Side-chain requirements of a nanobody directed at a bacterial four helix bundle protein

The target was a four helix bundle protein from bacteria, and the site was a helical surface on which aliphatic side chains lay among charged and amide residues. The binder was a nanobody (VHH) of 123 residues. All structures and outcomes described here were computed predictions, untested by experiment.

Target sequence: MTYKDLDVWKEARVLVKLVYENLANFPKDEIFALQSQIKRAAVSIPSNIAEGSGRNHRKDSLQFFYIARGSAYELETQLFLSLDLGFINEETLNLLLNQIEIVRKTLSGLINYYKSKLESN

Starting nanobody sequence: QVQLQESGGGLVQAGGSLRLSCTTSGRTFSIATISWFRQAPGEEREFVGAIILENDIAYYADSVKGRFTISRDNAKNTFYLQMNSLKTEDTAVYYCAASDRYVLANPGKYDYWGQGTQVTVSS

Residues were numbered sequentially along each chain, without an antibody scheme. The site drew on two stretches of the target, one contributing E11, R13, V14, K17, L18, E21 and N22, and the other E91, N94, L95, N98, Q99 and I102. In the starting design, CDR2 and CDR3 each reached both stretches, with E54 of CDR2 forming a salt bridge to target K17. From the framework, F47 rested against target E91 and L95, and D62 hydrogen bonded to target N94. Each mutant was made from, and compared with, the best design so far, termed the baseline.

The predicted effect of R101T, in CDR3, on binding was favorable. The arginine had lain against target E21 and formed a salt bridge with it, whereas threonine kept the contact without the charge pairing. Elsewhere, binder I52 and Y59 came to rest on target L18, and binder L104 gained a backbone hydrogen bond with target N22. The shorter side chain may have let the loops settle more closely on the helix. R101T was carried forward.

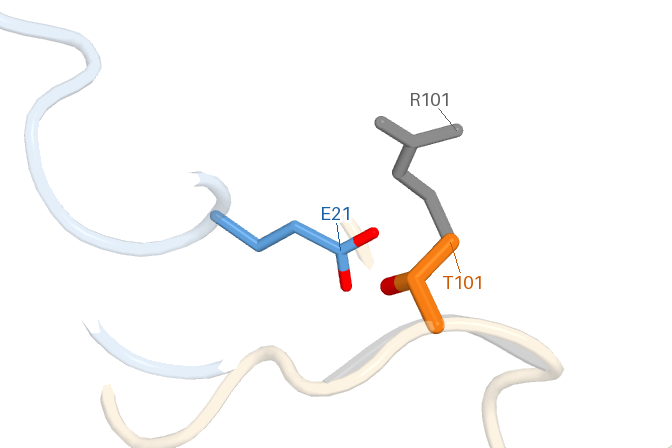
R101T beside target E21, with the old side chain in gray, the new one in orange and the target's residues in blue. Each close-up shows one of several predicted models, with close polar atoms joined by dashes; a bond that most other predictions lack is treated as absent in the text.

Predicted affinity after Y102H, the adjacent CDR3 change, stood above that of the baseline. Histidine preserved the tyrosine's packing against target K17 and L18 and the backbone hydrogen bond with N22, but gave up a hydrogen bond to K17 and the contact with E21. A smaller ring may have been easier to accommodate, although the contacts alone did not explain the gain. Y102H joined the baseline.

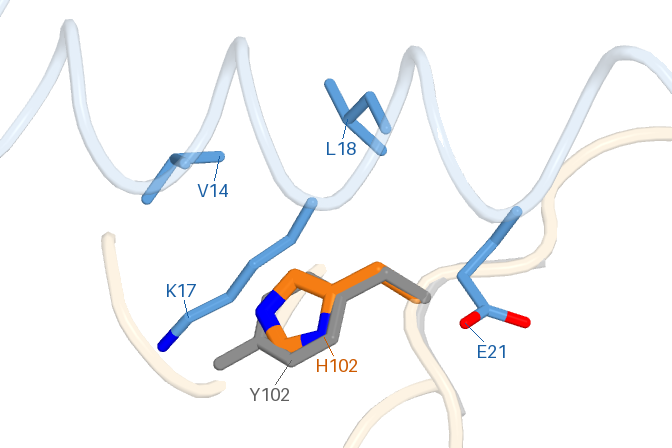
Y102H with target V14, K17, L18 and E21.

The V103Y mutant looked, in the model, like a far worse binder than the baseline. This CDR3 valine had only grazed target E21 and N22, yet with tyrosine the nanobody could not be placed reliably on the target. The large ring may have crowded the helix or disturbed the loop carrying binder H102 and L104. Valine was retained.

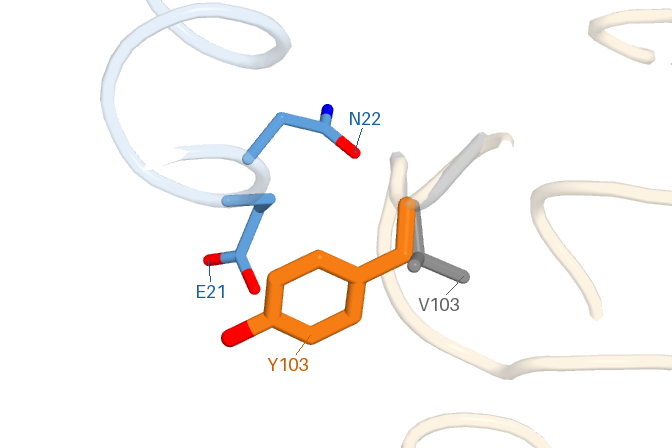
V103Y overlaid on the baseline pose, with target E21 and N22.

Computed binding by the Y59L mutant trailed that of the baseline by a wide margin. In CDR2, the tyrosine had packed against target L18 and N98 and hydrogen bonded to Q99, linking the two stretches of the site. The mutant gave no dependable bound structure, possibly because leucine, although hydrophobic, lacked both the reach and the hydroxyl of tyrosine. The change was discarded.

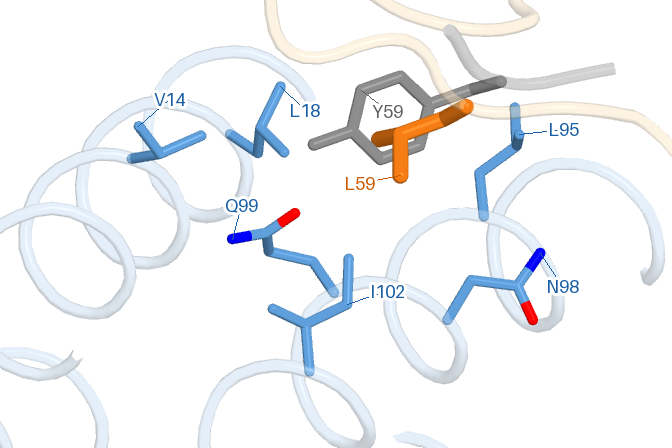
Y59L among target V14, L18, L95, N98, Q99 and I102.

The CDR2 change I57T was predicted to leave the stability of the complex about the same. Isoleucine had packed against target I102, which the smaller, more polar threonine only brushed. Close hydrophobic contact here therefore seemed to contribute little, at least when the replacement was also branched at the beta carbon. The baseline kept isoleucine.

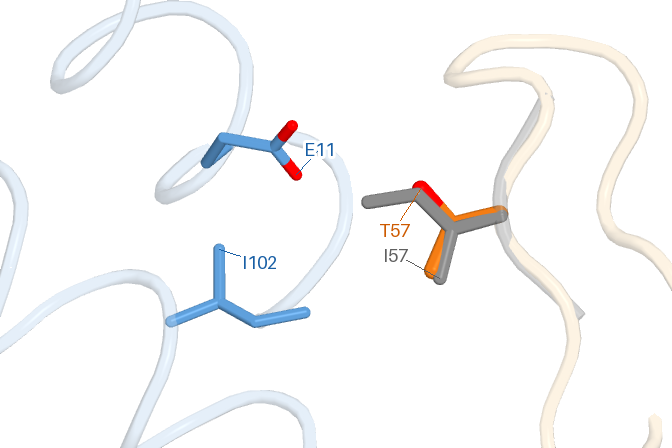
I57T near target E11 and I102.

The modelled effect of N55V on binding was strongly detrimental. This CDR2 asparagine had hydrogen bonded to target E11 while lying against V14, and the mutant had no well-defined placement. Valine might have suited the hydrophobic neighbor, but its side chain could donate no hydrogen bond to the glutamate, which may have been the more important interaction. Asparagine stayed.

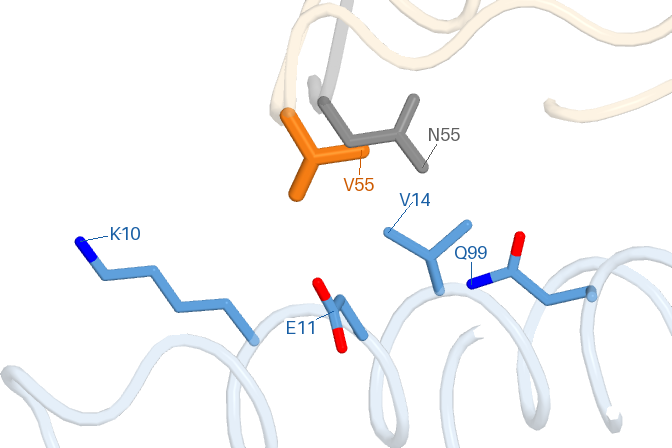
N55V with target K10, E11, V14 and Q99.

Expected affinity after A58G, also in CDR2, rose above that of the baseline. Alanine and glycine alike made only glancing contact with target N98. The new interactions appeared in CDR3, where binder T101 gained a hydrogen bond to target E21 and binder K109 formed a salt bridge with the same glutamate. The greater backbone freedom of glycine may have adjusted how the whole nanobody sat, an indirect benefit. A58G was added to R101T and Y102H in the baseline.

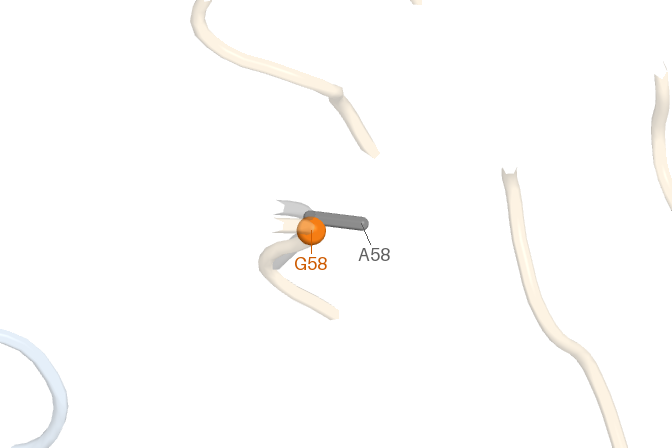
A58G, with no target residue near enough to be drawn.

The L104E mutant emerged from the prediction as a much poorer binder than the baseline. The CDR3 leucine had nestled against target L18, N22 and L95, with a backbone hydrogen bond to N22. No reliable complex was obtained with glutamate. Burying a carboxylate between the target's leucines would be expected to cost both hydrophobic packing and hydration, and so plausibly accounted for the loss. Leucine was kept.

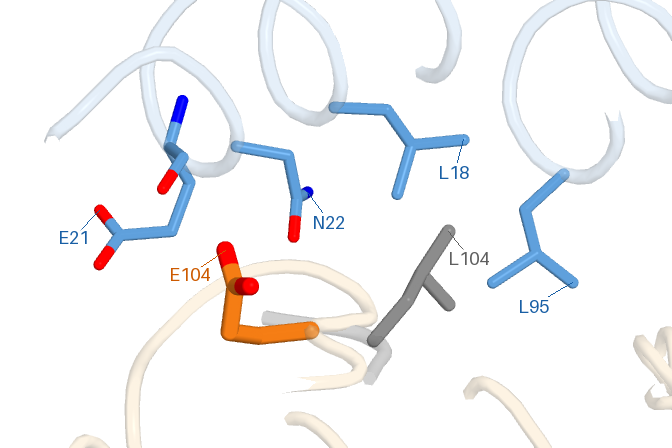
L104E overlaid on the baseline pose, with target L18, E21, N22 and L95.

Predicted binding by the Y59N mutant fell far behind that of the baseline. The tyrosine now packed against target L18, N98 and Q99 and still hydrogen bonded to Q99, whereas asparagine left the binding mode uncertain. Although capable of hydrogen bonding, the amide was probably too short to stand in for the hydroxyl and offered little surface in place of the ring. The change was not adopted.

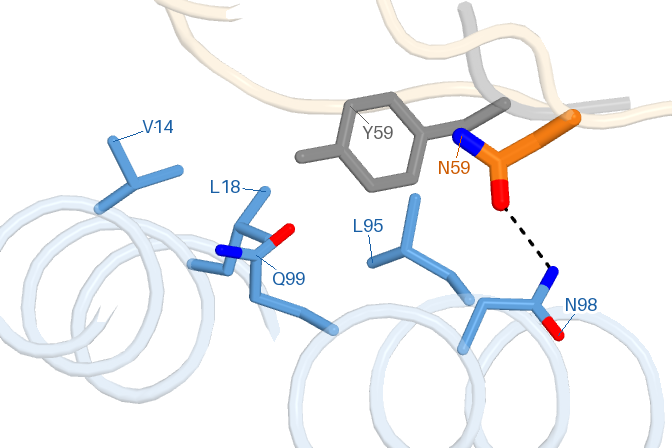
Y59N among target V14, L18, L95, N98 and Q99.

The reversion T101R left the computed stability of the complex essentially unchanged. Arginine again packed against target E21 and replaced the threonine's hydrogen bond with a salt bridge, while the bridge from binder K109 to E21 was lost. One positive partner had apparently substituted for another. The earlier advantage of threonine thus seemed to depend on the surrounding sequence, which had since acquired H102 and G58. T101 remained in the baseline.

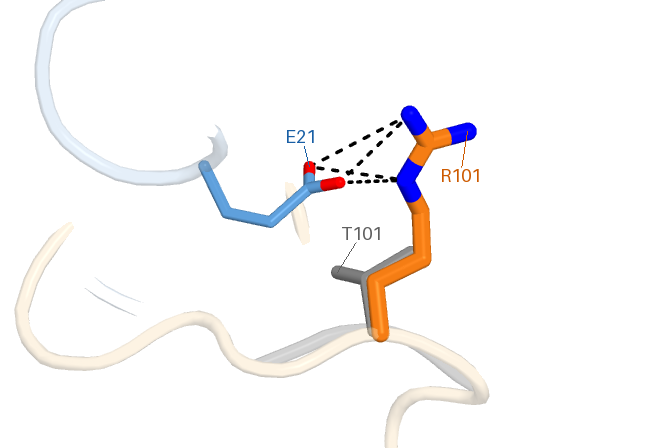
T101R beside target E21.

The effect of A105K on predicted binding was severely detrimental. This CDR3 alanine had sat against target E91, and although lysine could in principle pair with a glutamate, the mutant found no convincing position on the target. The space occupied by a methyl group may have been too confined for a long side chain, whatever its charge. Alanine was retained.

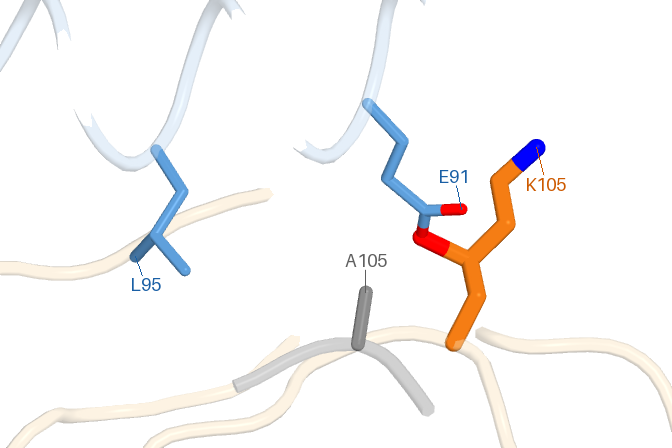
A105K near target E91 and L95.

Modelled affinity after H102R stood far below that of the baseline. The histidine had rested on target K17 and made a backbone hydrogen bond with N22, but the mutant's contacts could not be assigned with confidence. Arginine would have brought a long, positively charged side chain next to the target's lysine, making repulsion a plausible cause, along with loss of the ring. The baseline kept histidine.

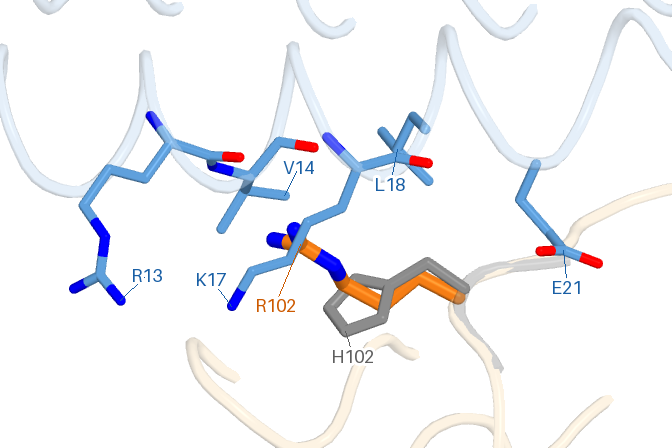
H102R overlaid on the baseline pose, with target R13, V14, K17, L18 and E21.

The Y59F mutant looked like a far weaker binder than the baseline in the calculation. Phenylalanine preserved the ring that had lain against target L18, N98 and Q99 and removed only the hydroxyl, yet no trustworthy complex resulted. Taken with the leucine and asparagine mutants, this suggested that the position needed a hydrogen bonding group held at the full reach of tyrosine, where it could meet target Q99. Tyrosine stayed.

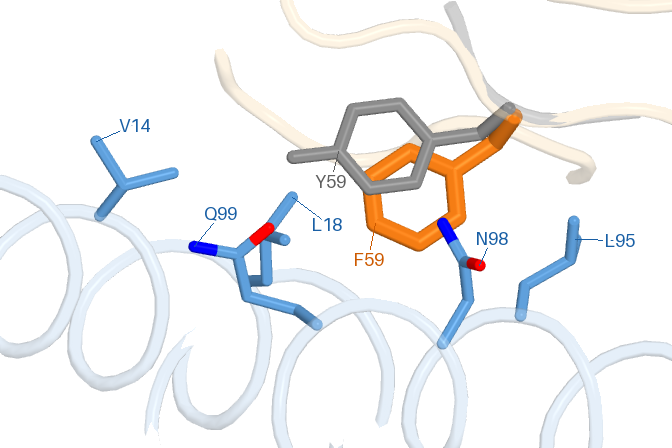
Y59F overlaid on the baseline pose, with target V14, L18, L95, N98 and Q99.

Binding by the I57P mutant was predicted to trail that of the baseline greatly. Isoleucine had leaned on target I102, and with proline the interface was no longer well defined. Because threonine had loosened that contact without evident cost, the likelier cause was the backbone: proline restricts its geometry and removes an amide hydrogen, and may have distorted CDR2. The change was set aside.

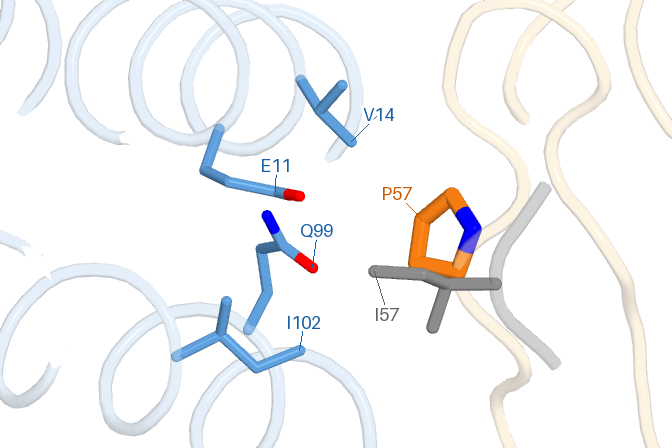
I57P with target E11, V14, Q99 and I102.

A105H markedly destabilized the modelled complex relative to the baseline. The alanine's close contact with target E91 gave way to an unresolved binding mode. Histidine and lysine differ in shape and usual charge, so their similar outcomes pointed to size as the shared difficulty. Alanine was again kept.

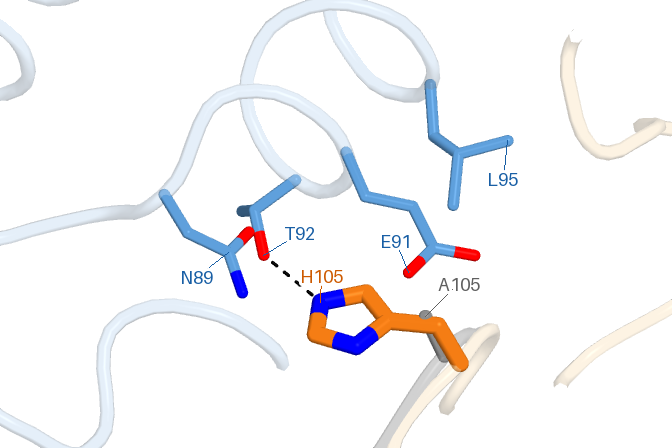
A105H near target N89, E91, T92 and L95.

The computed effect of N55F on binding was highly unfavorable. The asparagine had packed against target E11 and V14 and hydrogen bonded to E11, and the mutant could not be positioned with any certainty. Bulk may have contributed, but the much smaller valine had also fared badly, leaving loss of the polar amide as the simplest common explanation. The baseline was unaltered.

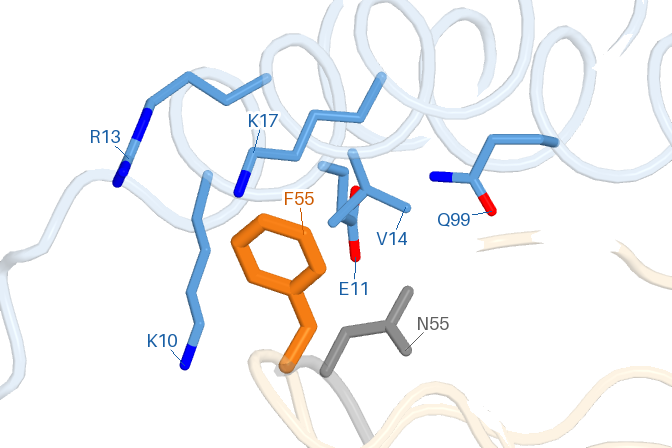
N55F among target K10, E11, R13, V14, K17 and Q99.

Predicted affinity after H102N lay far below that of the baseline. Histidine had provided packing against target K17 and a backbone hydrogen bond with N22, and asparagine yielded no credible bound arrangement. Since asparagine is neutral, repulsion could not explain both this result and that of arginine. An aromatic ring, common to histidine and the original tyrosine, seemed the more likely requirement. Histidine was retained.

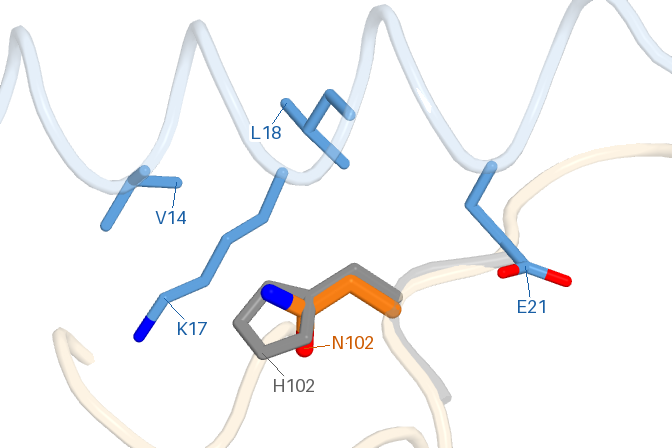
H102N overlaid on the baseline pose, with target V14, K17, L18 and E21.

The best design overall combined A58G, R101T and Y102H. It was predicted to bind far better than the starting nanobody, and its interface was modelled with confidence.

Final nanobody sequence: QVQLQESGGGLVQAGGSLRLSCTTSGRTFSIATISWFRQAPGEEREFVGAIILENDIGYYADSVKGRFTISRDNAKNTFYLQMNSLKTEDTAVYYCAASDTHVLANPGKYDYWGQGTQVTVSS

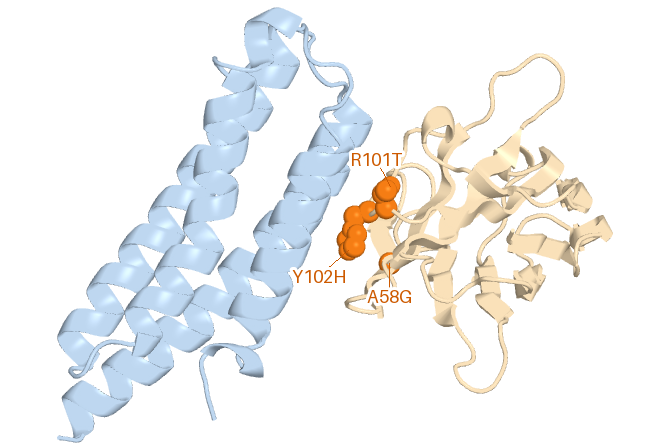
The whole final complex, with the target in pale blue, the binder in pale orange and the side chains that differ from the start as orange spheres.

Taken together, the predictions favored a binder that covered target L18 and L95 with hydrophobic side chains and met the surrounding polar residues with partners of suitable length. The interface appeared to rest on binder L104 against those leucines, Y59 reaching from target L18 to a hydrogen bond with Q99, N55 hydrogen bonding to target E11, and an aromatic ring at binder position 102, preferably histidine, against target K17. Binder F47, I52, E54 and D62 supplied further contacts but were never varied. The models preferred glycine at binder position 58 and small residues at 103 and 105, namely valine and alanine. They accepted isoleucine or threonine at 57, and in the final background target E21 was served about equally by binder T101 with K109 or by R101. They disfavored, in the binder, a negative charge at 104, hydrophobic replacements at 55, larger side chains at 103 and 105, proline at 57, loss of the ring at 102, and every replacement tried for Y59, even phenylalanine.